# Antibody Fv designs against a putative HTH-domain transcription regulator from Oscillatoriophycideae

Target sequence: MMSGLKTPSNYYLELVTSFPPRPITNEEELIANQNRINFILDKGLLNEDEKDYLRVFGMLVYEYEEKHKPMPKLEGVDLLKAVMEE

Starting Fv, numbered sequentially along each chain: VH: QVQLVQSGAEVKKPGASVKVSCKVSGYPLFALIVHWVRQAPGKGLEWMGGFPSVFDSAIYAQKFQGRVTMTEDTSTDTAYMELSSLRSEDTAVYYCATSNFFISGSPILDPWGRGTLVTVSS VL: QSALTQPPSASGSPGQSVTISCTGTSSDVGGYSYFSWYQQHPGKAPKLMIYENSKRPSGVPDRFSGSKSGNTASLTVSGLQAEDEADYYCSSRGSSAVTAVFGTGTKVTVL

Modelled complex:
């Protein structure tokens, strides 16, 4: 009986068990996650389980990159406010 | 090798819309951001927006917000850019280019399509 | 959207070096972290020459080098050849990892 959530496939569970998604907190972890992502992508055609698995990693990588790569704050095209915080 | 094949040149009248296509092959579109960049004659490169397939939604440059729509058809691995309410200033070559969503926190655009000339004249 | 300013032109004789600057137009905090450089010949699509400030893609000659100091990136073309005559654009990220900003462009002429 389904509980209202999809039952994960055995293959999806194998993906997760082999390399569980976790928050990325430093460059060493980022590289390890990128290596896992590349391992999956190198298979060529992706099935839906692989896409779902990679979407989770995509969110983790994106979050890390946003926090640890500086970017200008845009207020219109006025960036002087960010500089005034020296 | 990633290849990008763009649709052919278009001639439009002011007020019309244009939809340019970019077919992606040789790499999973899912892992890519398809960027759209235009270049008016004699002018520089202008980023219009990007579509990260992972997010299945576009991010647009503010200048084009409200006039541009970027979509993807995953059954054909084809990205689309539609620009509405065309003006003569929209005459340009429109490029698609790809970056890898998972590899960099900064877009590295490689490869580029050959470009699609859109001419807007009365 | 942030702007990146380049000199409109630069020139050199064959065998000489040319350096193109690319400077953020604001004094924003942190500045631009990673720069790319694109070469464009007339009628052709841009081609990636440098990424992550100083790295060359496979097939790009080592006479193309890049560097970054503060909010300014530089592209140096040493041993100038006639084929290096082109437009050059720097690029960096905008407000997010998906957004790109291009420099104003530099036309390099080989005399």
């Amino acid at each position: 009986m389904m509980s209202g959530l999809k039952t994960p496939s055995n293959y999806y569970l194998e993906l997760v068990t082999s390399f569980p998604p976790r928050p990325i907190t430093n460059e060493e972890e980022l590289i390890a996650n990128q290596n896992r992502i590349n391992f999956i992508l190198d298979k060529g055609l992706l099935n839906e389980d692989e896409k779902d698995y990679l979407r989770v990693f995509g969110m983790l990588v994106y979050e890390y990159e946003e926090k640890h790569k500086p970017m200008p704050k845009l207020e219109g095209v006025d960036l002087l406010k960010a500089v005034m915080e020296e | 090798q990633v290849q990008l094949v763009q649709s052919g040149a278009e001639v439009k009248k002011p007020g019309a819309s244009v939809k340019v296509s970019c077919k992606v092959s040789g790499y999973p579109l899912f892992a890519l951001i398809v960027h759209w960049v235009r270049q008016a004659p004699g002018k520089g490169l202008e980023w219009m927006g990007g579509f990260p397939s992972v997010f299945d939604s576009a991010i647009y440059a503010q200048k084009f917000q409200g006039r541009v729509t970027m979509t993807e058809d995953t059954s054909t691995d084809t990205a689309y850019m539609e620009l509405s309410s065309l003006r003569s200033e929209d005459t340009a070559v429109y490029y698609c280019a790809t970056s890898n969503f998972f590899i960099s926190g900064s877009p590295i655009l490689d490869p580029w399509g050959r470009g699609t000339l859109v001419t807007v004249s009365s | 959207q942030s702007a990146l300013t380049q000199p409109p032109s630069a020139s050199g004789s064959p065998g000489q070096s040319v350096t193109i600057s690319c400077t953020g137009t604001s004094s924003d905090v942190g500045g631009y972290s990673y720069f790319s450089w694109y070469q464009q010949h007339p009628g052709k699509a841009p081609k990636l020459m440098i990424y992550e400030n100083s790295k060359r893609p496979s097939g790009v000659p080592d006479r193309f080098s890049g560097s970054k100091s503060g909010n300014t990136a530089s592209l140096t073309v040493s041993g100038l050849q006639a084929e290096d005559e082109a437009d050059y654009y720097c690029s960096s990220r905008g407000s997010s990892a998906v957004t790109a900003v291009f420099g104003t462009g530099t036309k390099v002429t080989v005399l």

All structures and binding effects described here came from computation, and none was measured.

## CDR-H3 and surrounding loops

In trial 1, heavy-chain I103L was predicted to be harmless. Both isomers only grazed target Gln34 and Asn38, so moving the side-chain branch changed little. The starting design remained the parent.

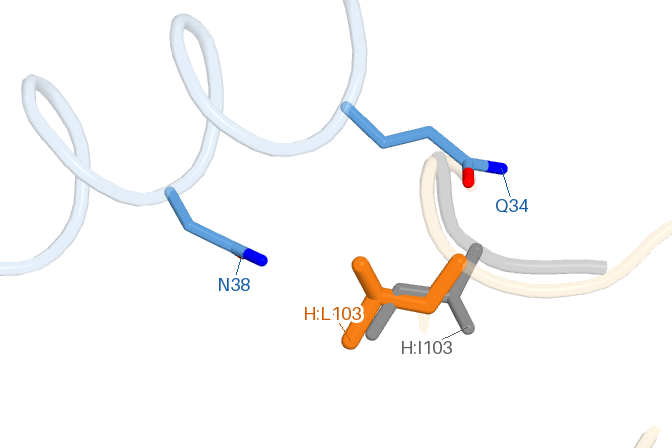
Heavy-chain I103L beside target Gln34 and Asn38, with the old side chain gray, the new one orange and target residues blue. Throughout, dashed lines are the polar contacts of just the one model drawn; the text goes by what most predictions agree on, which may be fewer bonds.

Trial 2, light-chain N53T/S95G/A100V, ranked level with the parent and was not kept. Positions 53 and 100 had no lasting target contact, and position 95 only brushed target Glu66, before or after. The pose shifted and light-chain Ser33 gained a hydrogen bond to the backbone of target Pro70, without evident benefit.

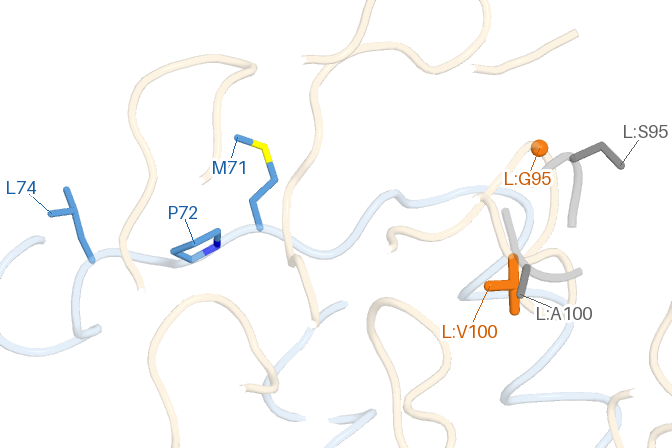
Light-chain S95G/A100V with target Met71, Pro72 and Leu74.

Heavy-chain F102R/S104A, in trial 3, ranked far lower and could not be placed reliably on the target. Heavy-chain Phe102 had rested against target Ile37, Leu41 and Gly58, with its backbone hydrogen-bonded to target Gln34, whereas heavy-chain Ser104 had scarcely reached target Glu65. Putting a charge on that nonpolar patch was the likelier cause, although the substitutions were not separated.

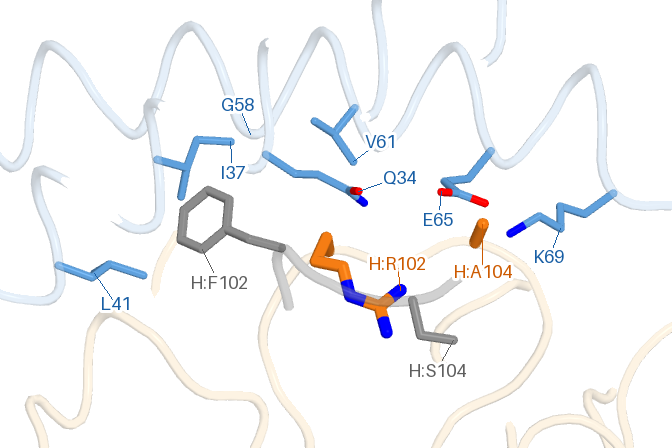
Heavy-chain F102R/S104A laid onto the parent's pose, with target Gln34, Ile37, Leu41, Gly58 and Glu65.

Trial 4 combined heavy-chain L29I with light-chain G30E, was predicted to be harmless, and was not retained. Heavy-chain position 29 engaged the target with neither residue. Light-chain Gly30 had skimmed target Pro70, and the glutamate skimmed target Lys73 instead, without forming a salt bridge.

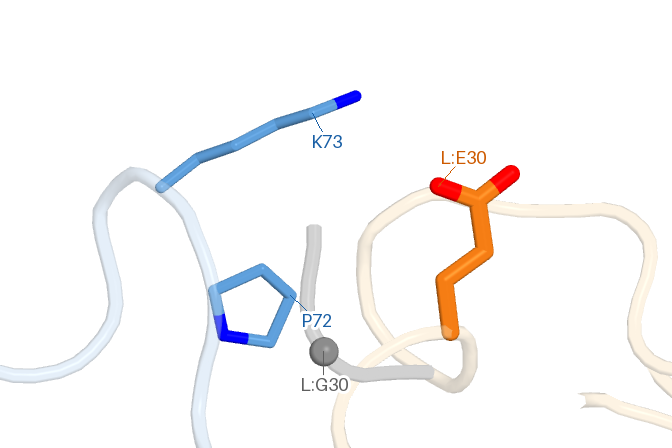
Light-chain G30E near target Pro72 and Lys73, with the parent laid onto the new pose.

## CDR-H1, CDR-L1 and CDR-L3

In trial 5, heavy-chain F30H with light-chain R93F/G94L ranked lower. Heavy-chain Phe30 had lain against target Leu46, Lys51, Leu54 and Arg55; histidine lost the Arg55 contact but hydrogen-bonded to the Lys51 backbone. Light-chain Phe93 gave up the arginine's salt bridge to target Glu66, while light-chain Leu94 newly reached target Pro72. As the pose moved, a backbone hydrogen bond to target Glu66 passed from light-chain Ala97 to Ser96. Either the more polar ring or the lost charge pair could have been responsible.

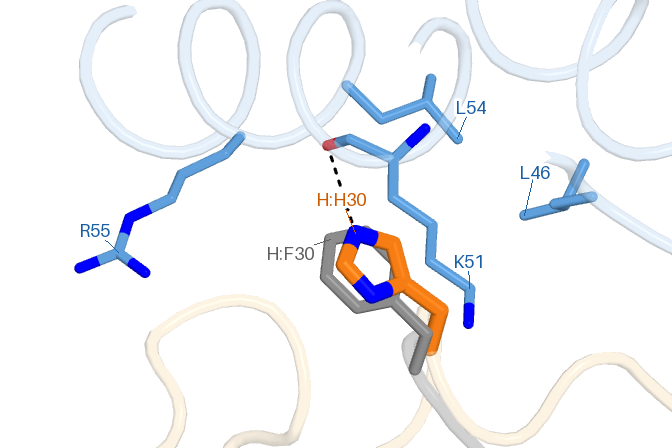
Heavy-chain F30H among target Leu46, Lys51, Leu54 and Arg55.

Light-chain Y34F/S96Q left the ranking essentially unchanged in trial 6. Light-chain Phe34 met target Pro70 and Pro72, where the tyrosine had made no stable contact. Light-chain Gln96 hydrogen-bonded to target Tyr62, which the serine had hardly reached, and light-chain Val98 also settled against that ring. The contacts did not explain the lack of gain, and the parent was retained.

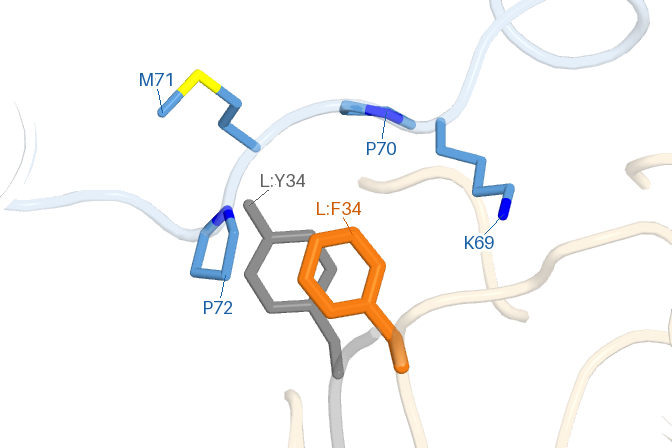
Light-chain Y34F beside target Lys69, Pro70, Met71 and Pro72.

Trial 7, light-chain Y34L alone, was predicted to be harmless and was not adopted. The pose shifted, but neither tyrosine nor leucine held a consistent contact with the target.

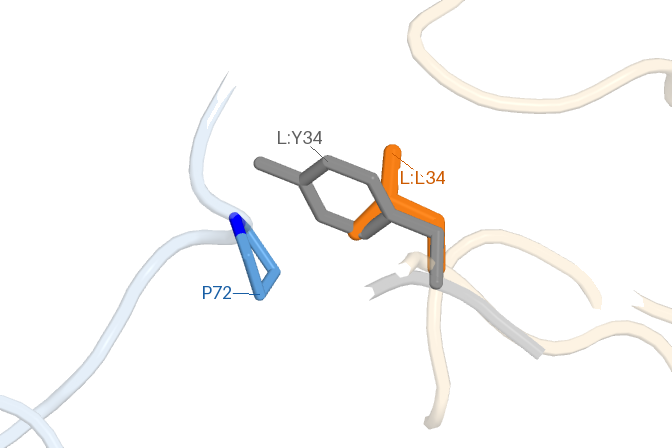
Light-chain Y34L near target Pro72, with the parent laid onto the new pose.

In trial 8, light-chain Y32F ranked alongside the parent, which stayed in place. The ring did not engage the target with or without its hydroxyl. Elsewhere, heavy-chain Pro28 gained contact with target Leu41.

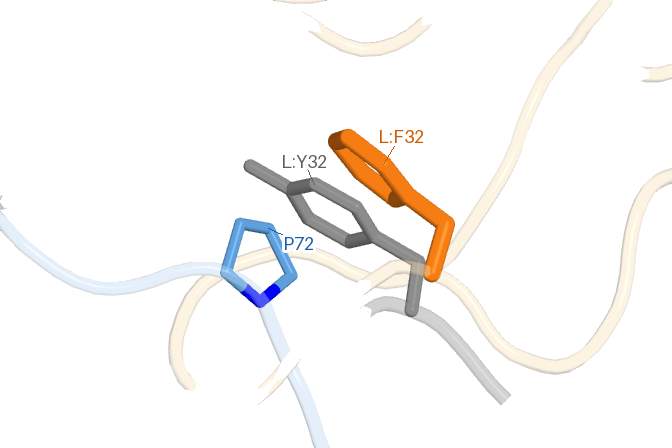
Light-chain Y32F near target Pro72.

Heavy-chain F30W with light-chain R93F/V98F was predicted to be very harmful in trial 9, and no dependable binding mode emerged. Tryptophan may have been too large for the site between target Leu46 and Arg55. However, the variant also removed the light-chain Arg93 salt bridge and added bulk near target Tyr62, so the cause remained unresolved.

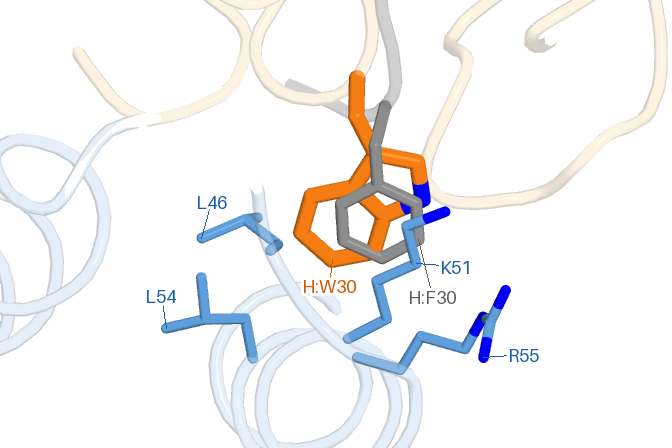
Heavy-chain F30W with target Leu46, Lys51, Leu54 and Arg55.

## The Tyr62 helix and nearby target loops

Trial 10, heavy-chain F101Y/F102T, ranked far lower, and its position on the target was uncertain. Heavy-chain Phe101 had covered target Gly58 and Tyr62, next to heavy-chain Phe102 on the Ile37 and Leu41 patch. Adding a hydroxyl to one ring and replacing the other with a small polar side chain probably weakened this hydrophobic core.

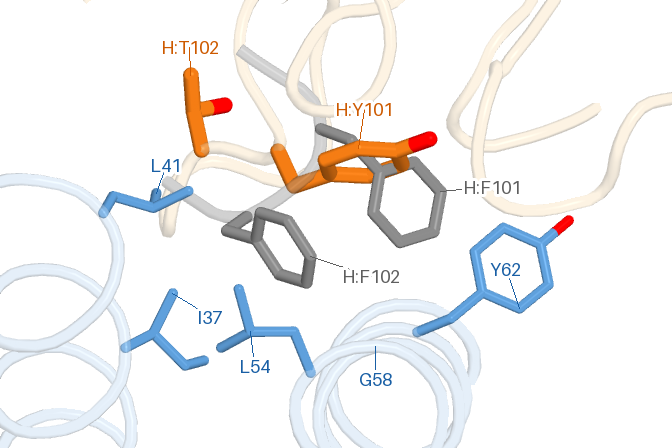
Heavy-chain F101Y/F102T laid onto the parent's pose, with target Ile37, Leu41, Leu54, Gly58 and Tyr62.

In trial 11, light-chain S96R was predicted to be helpful and became the parent. Serine had only brushed target Tyr62 and Glu66, whereas the longer arginine hydrogen-bonded to the former and formed a salt bridge with the latter. The pose shifted, and light-chain Val98 came against target Tyr62. Glutamine had produced the same Tyr62 contacts in trial 6 without a gain, suggesting that the charge pair made the difference.

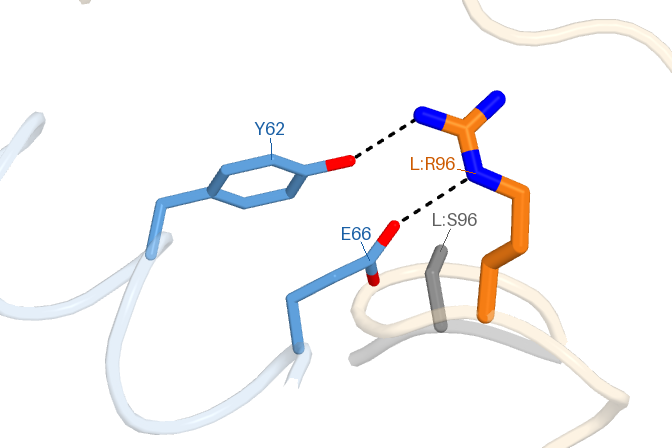
Light-chain S96R with target Tyr62 and Glu66, the parent laid onto the new pose.

Heavy-chain P28L with light-chain Y34L ranked higher in trial 12, and both were carried forward. Heavy-chain Pro28 had just skirted target Gly44, while leucine lay against Gly44 and Leu46, extending the nonpolar contact. Light-chain Tyr34 had by then come to rest on target Pro70, Met71 and Pro72, and leucine preserved those contacts. Heavy-chain Phe101 lost touch with target Tyr62. P28L was the more plausible source of the gain, but it was not tested alone.

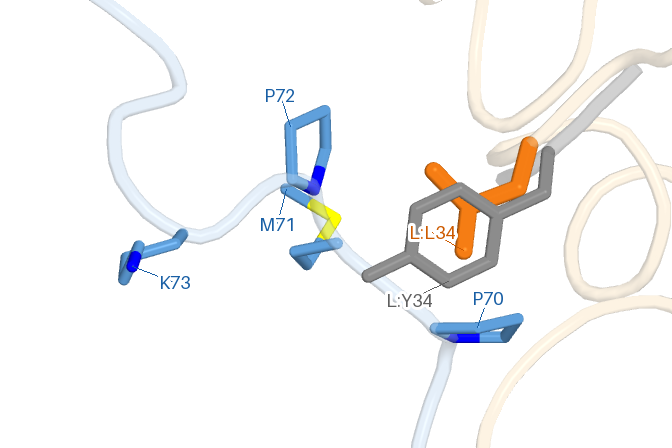
Light-chain Y34L against target Pro70, Met71, Pro72 and Lys73.

Trial 13, light-chain A97Y, was predicted to be harmful. Alanine had fitted against target Tyr62, Glu65 and Glu66, and tyrosine lost the Glu66 contact. The binder moved, separating heavy-chain Phe30 from target Leu46 and light-chain Val98 from target Tyr62. The site appeared too tight for a large ring.

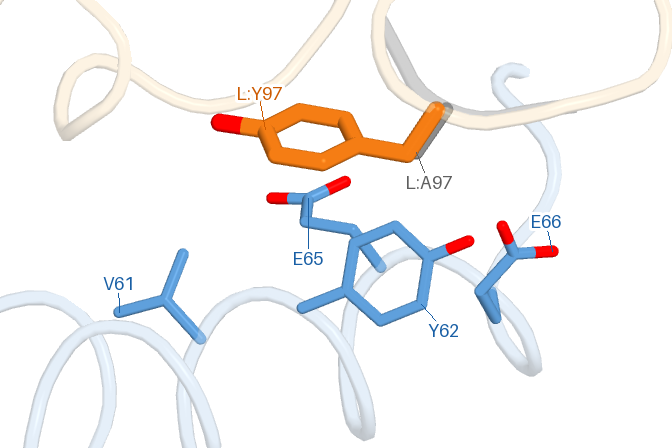
Light-chain A97Y with target Val61, Tyr62, Glu65 and Glu66, the parent laid onto the new pose.

## The heavy-chain loops and their light-chain neighbours

In trial 14, heavy-chain I33T/I103L/G105N ranked higher and became the parent. Heavy-chain Gly105 had offered a backbone hydrogen bond to target Glu65. Asparagine instead hydrogen-bonded to target Gln34 and the Met71 backbone and lay against Pro70 and Lys73, linking a target helix to a target loop. Heavy-chain Leu103 now sat firmly on target Gln34 and Asn38, while heavy-chain position 33 stayed out of contact.

In the shifted pose, heavy-chain Ile59 and Phe101 met target Tyr62, and heavy-chain Phe102 reached target Leu54. Because I103L alone had been neutral in the starting design, the asparagine was a likely contributor, though no variant isolated it.

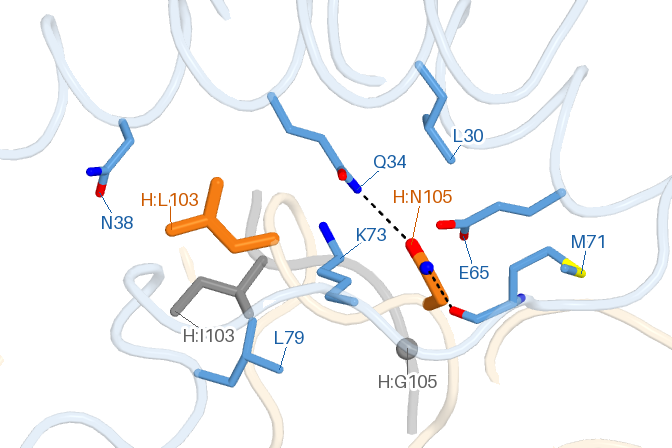
Heavy-chain I103L/G105N with target Gln34, Asn38, Glu65, Met71 and Lys73.

Heavy-chain A31V/F101Y/L103H, in trial 15, ranked far lower. Valine kept the alanine's contact with target Leu41. Heavy-chain Tyr101 hydrogen-bonded to the backbone of target Gly58 but left Tyr62, and heavy-chain His103 lost target Gln34 and only grazed Asn38. The pose changed, breaking the backbone bond from heavy-chain Phe102 to target Gln34 and parting heavy-chain Leu28 from target Gly44 and light-chain Ser33 from target Lys69. The new hydrogen bond apparently could not offset these losses.

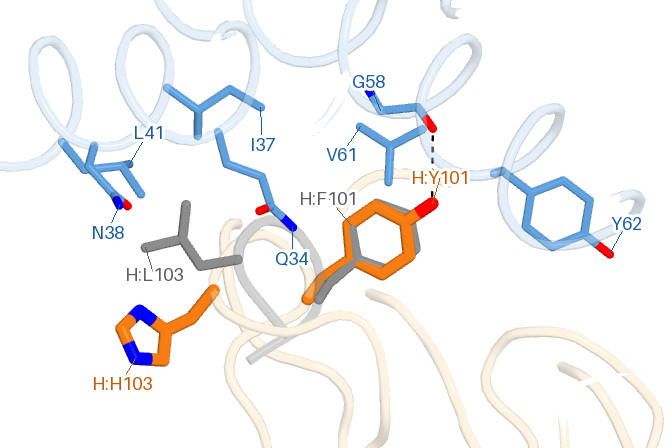
Heavy-chain F101Y/L103H with target Gln34, Asn38, Gly58 and Tyr62.

In trial 16, heavy-chain F30H alone was predicted to be very harmful, and the complex could not be modelled with confidence. The smaller, more polar ring was presumably a poor partner for target Leu46 and Leu54 and the aliphatic stems of Lys51 and Arg55. This suggested that it had also contributed to the decline in trial 5.

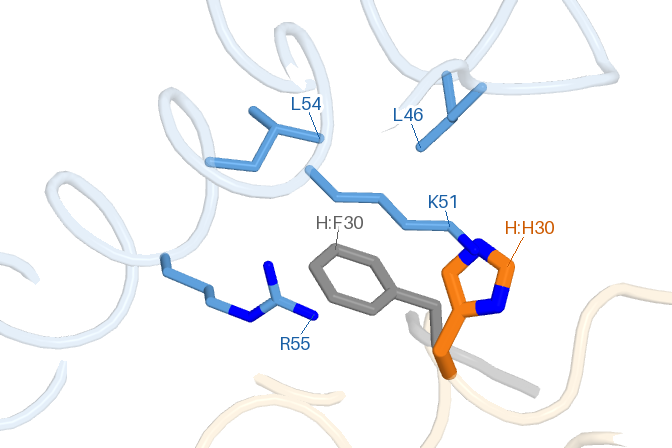
Heavy-chain F30H laid onto the parent's pose, with target Leu46, Lys51, Leu54 and Arg55.

Trial 17, heavy-chain F101W, ranked lower. The indole kept target Gly58 but exchanged Tyr62 for Ile37. In the altered pose, heavy-chain Phe102 left target Leu54 and Gly58 and met Asn38, heavy-chain Ile59 left target Tyr62, and heavy-chain Asn105 touched target Glu65. The larger ring seemed to displace its neighbours.

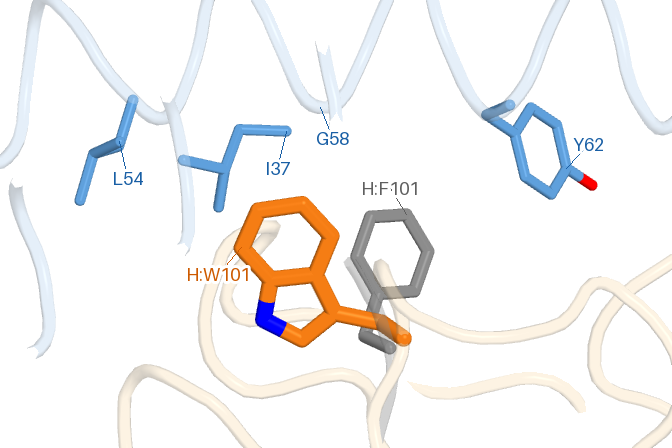
Heavy-chain F101W with target Ile37, Leu54, Gly58 and Tyr62.

Heavy-chain F55M with light-chain L34E/A97P was predicted to be harmful in trial 18. Heavy-chain Phe55 had spanned target Gly58, Met59 and Tyr62, of which methionine kept only Tyr62. Light-chain Glu34 abandoned the nonpolar target stretch from Pro70 to Pro72, whereas light-chain Pro97 preserved the alanine's contacts. With the change in pose, heavy-chain Asn105 touched target Glu65 but lost its bond to Met71, and light-chain Ser33 and Tyr51 left target Lys69 and Leu80, respectively. F55M and L34E were the likelier causes, though neither was tested separately.

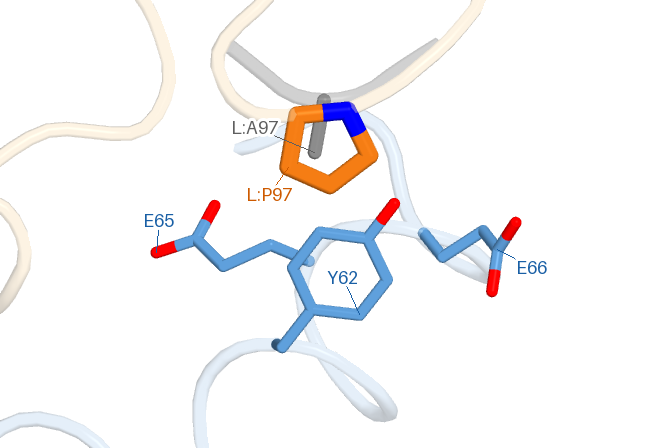
Light-chain A97P with target Tyr62, Glu65 and Glu66.

## The complex and the target's preferences

The best design came from trial 14 and carried heavy-chain P28L/I33T/I103L/G105N and light-chain Y34L/S96R. It ranked far higher than the start, with a confidently predicted interface.

Final sequence: VH: QVQLVQSGAEVKKPGASVKVSCKVSGYLLFALTVHWVRQAPGKGLEWMGGFPSVFDSAIYAQKFQGRVTMTEDTSTDTAYMELSSLRSEDTAVYYCATSNFFLSNSPILDPWGRGTLVTVSS VL: QSALTQPPSASGSPGQSVTISCTGTSSDVGGYSLFSWYQQHPGKAPKLMIYENSKRPSGVPDRFSGSKSGNTASLTVSGLQAEDEADYYCSSRGSRAVTAVFGTGTKVTVL

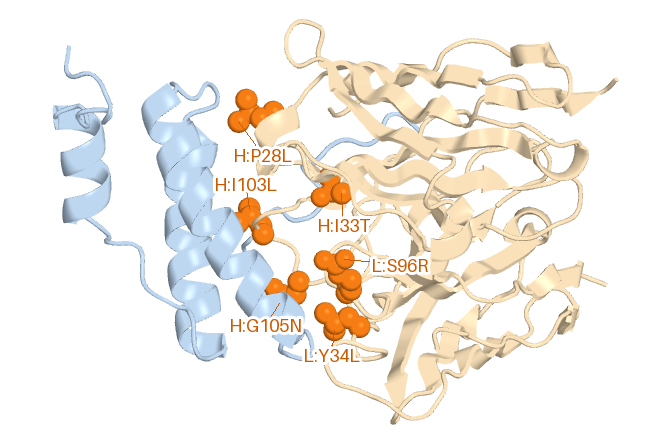
The whole final complex, with the target pale blue, the binder pale orange and side chains that differ from the start as orange spheres.

The predictions favored a hydrophobic heavy-chain core: Phe30 against target Leu46, Lys51, Leu54 and Arg55, Phe101 over target Gly58 and Tyr62, and Phe102 against target Ile37, Leu54 and Gly58. Every variant that replaced one of these rings ranked lower, although only F30H and F101W were tested singly. With less direct evidence, the predictions also favored heavy-chain Phe55, Leu28 and Leu103 around the core, and the hydrogen-bonding amide of heavy-chain Asn105 between target Gln34 and Met71.

On the light chain, the predictions favored a long, positive side chain at position 96 for target Glu66, a small residue at 97, and an uncharged, largely nonpolar one at 34 for target Pro70 to Pro72. They argued against polar or larger replacements for the core phenylalanines, bulk at light-chain 97 and, more tentatively, charge at light-chain 34 or loss of light-chain Arg93.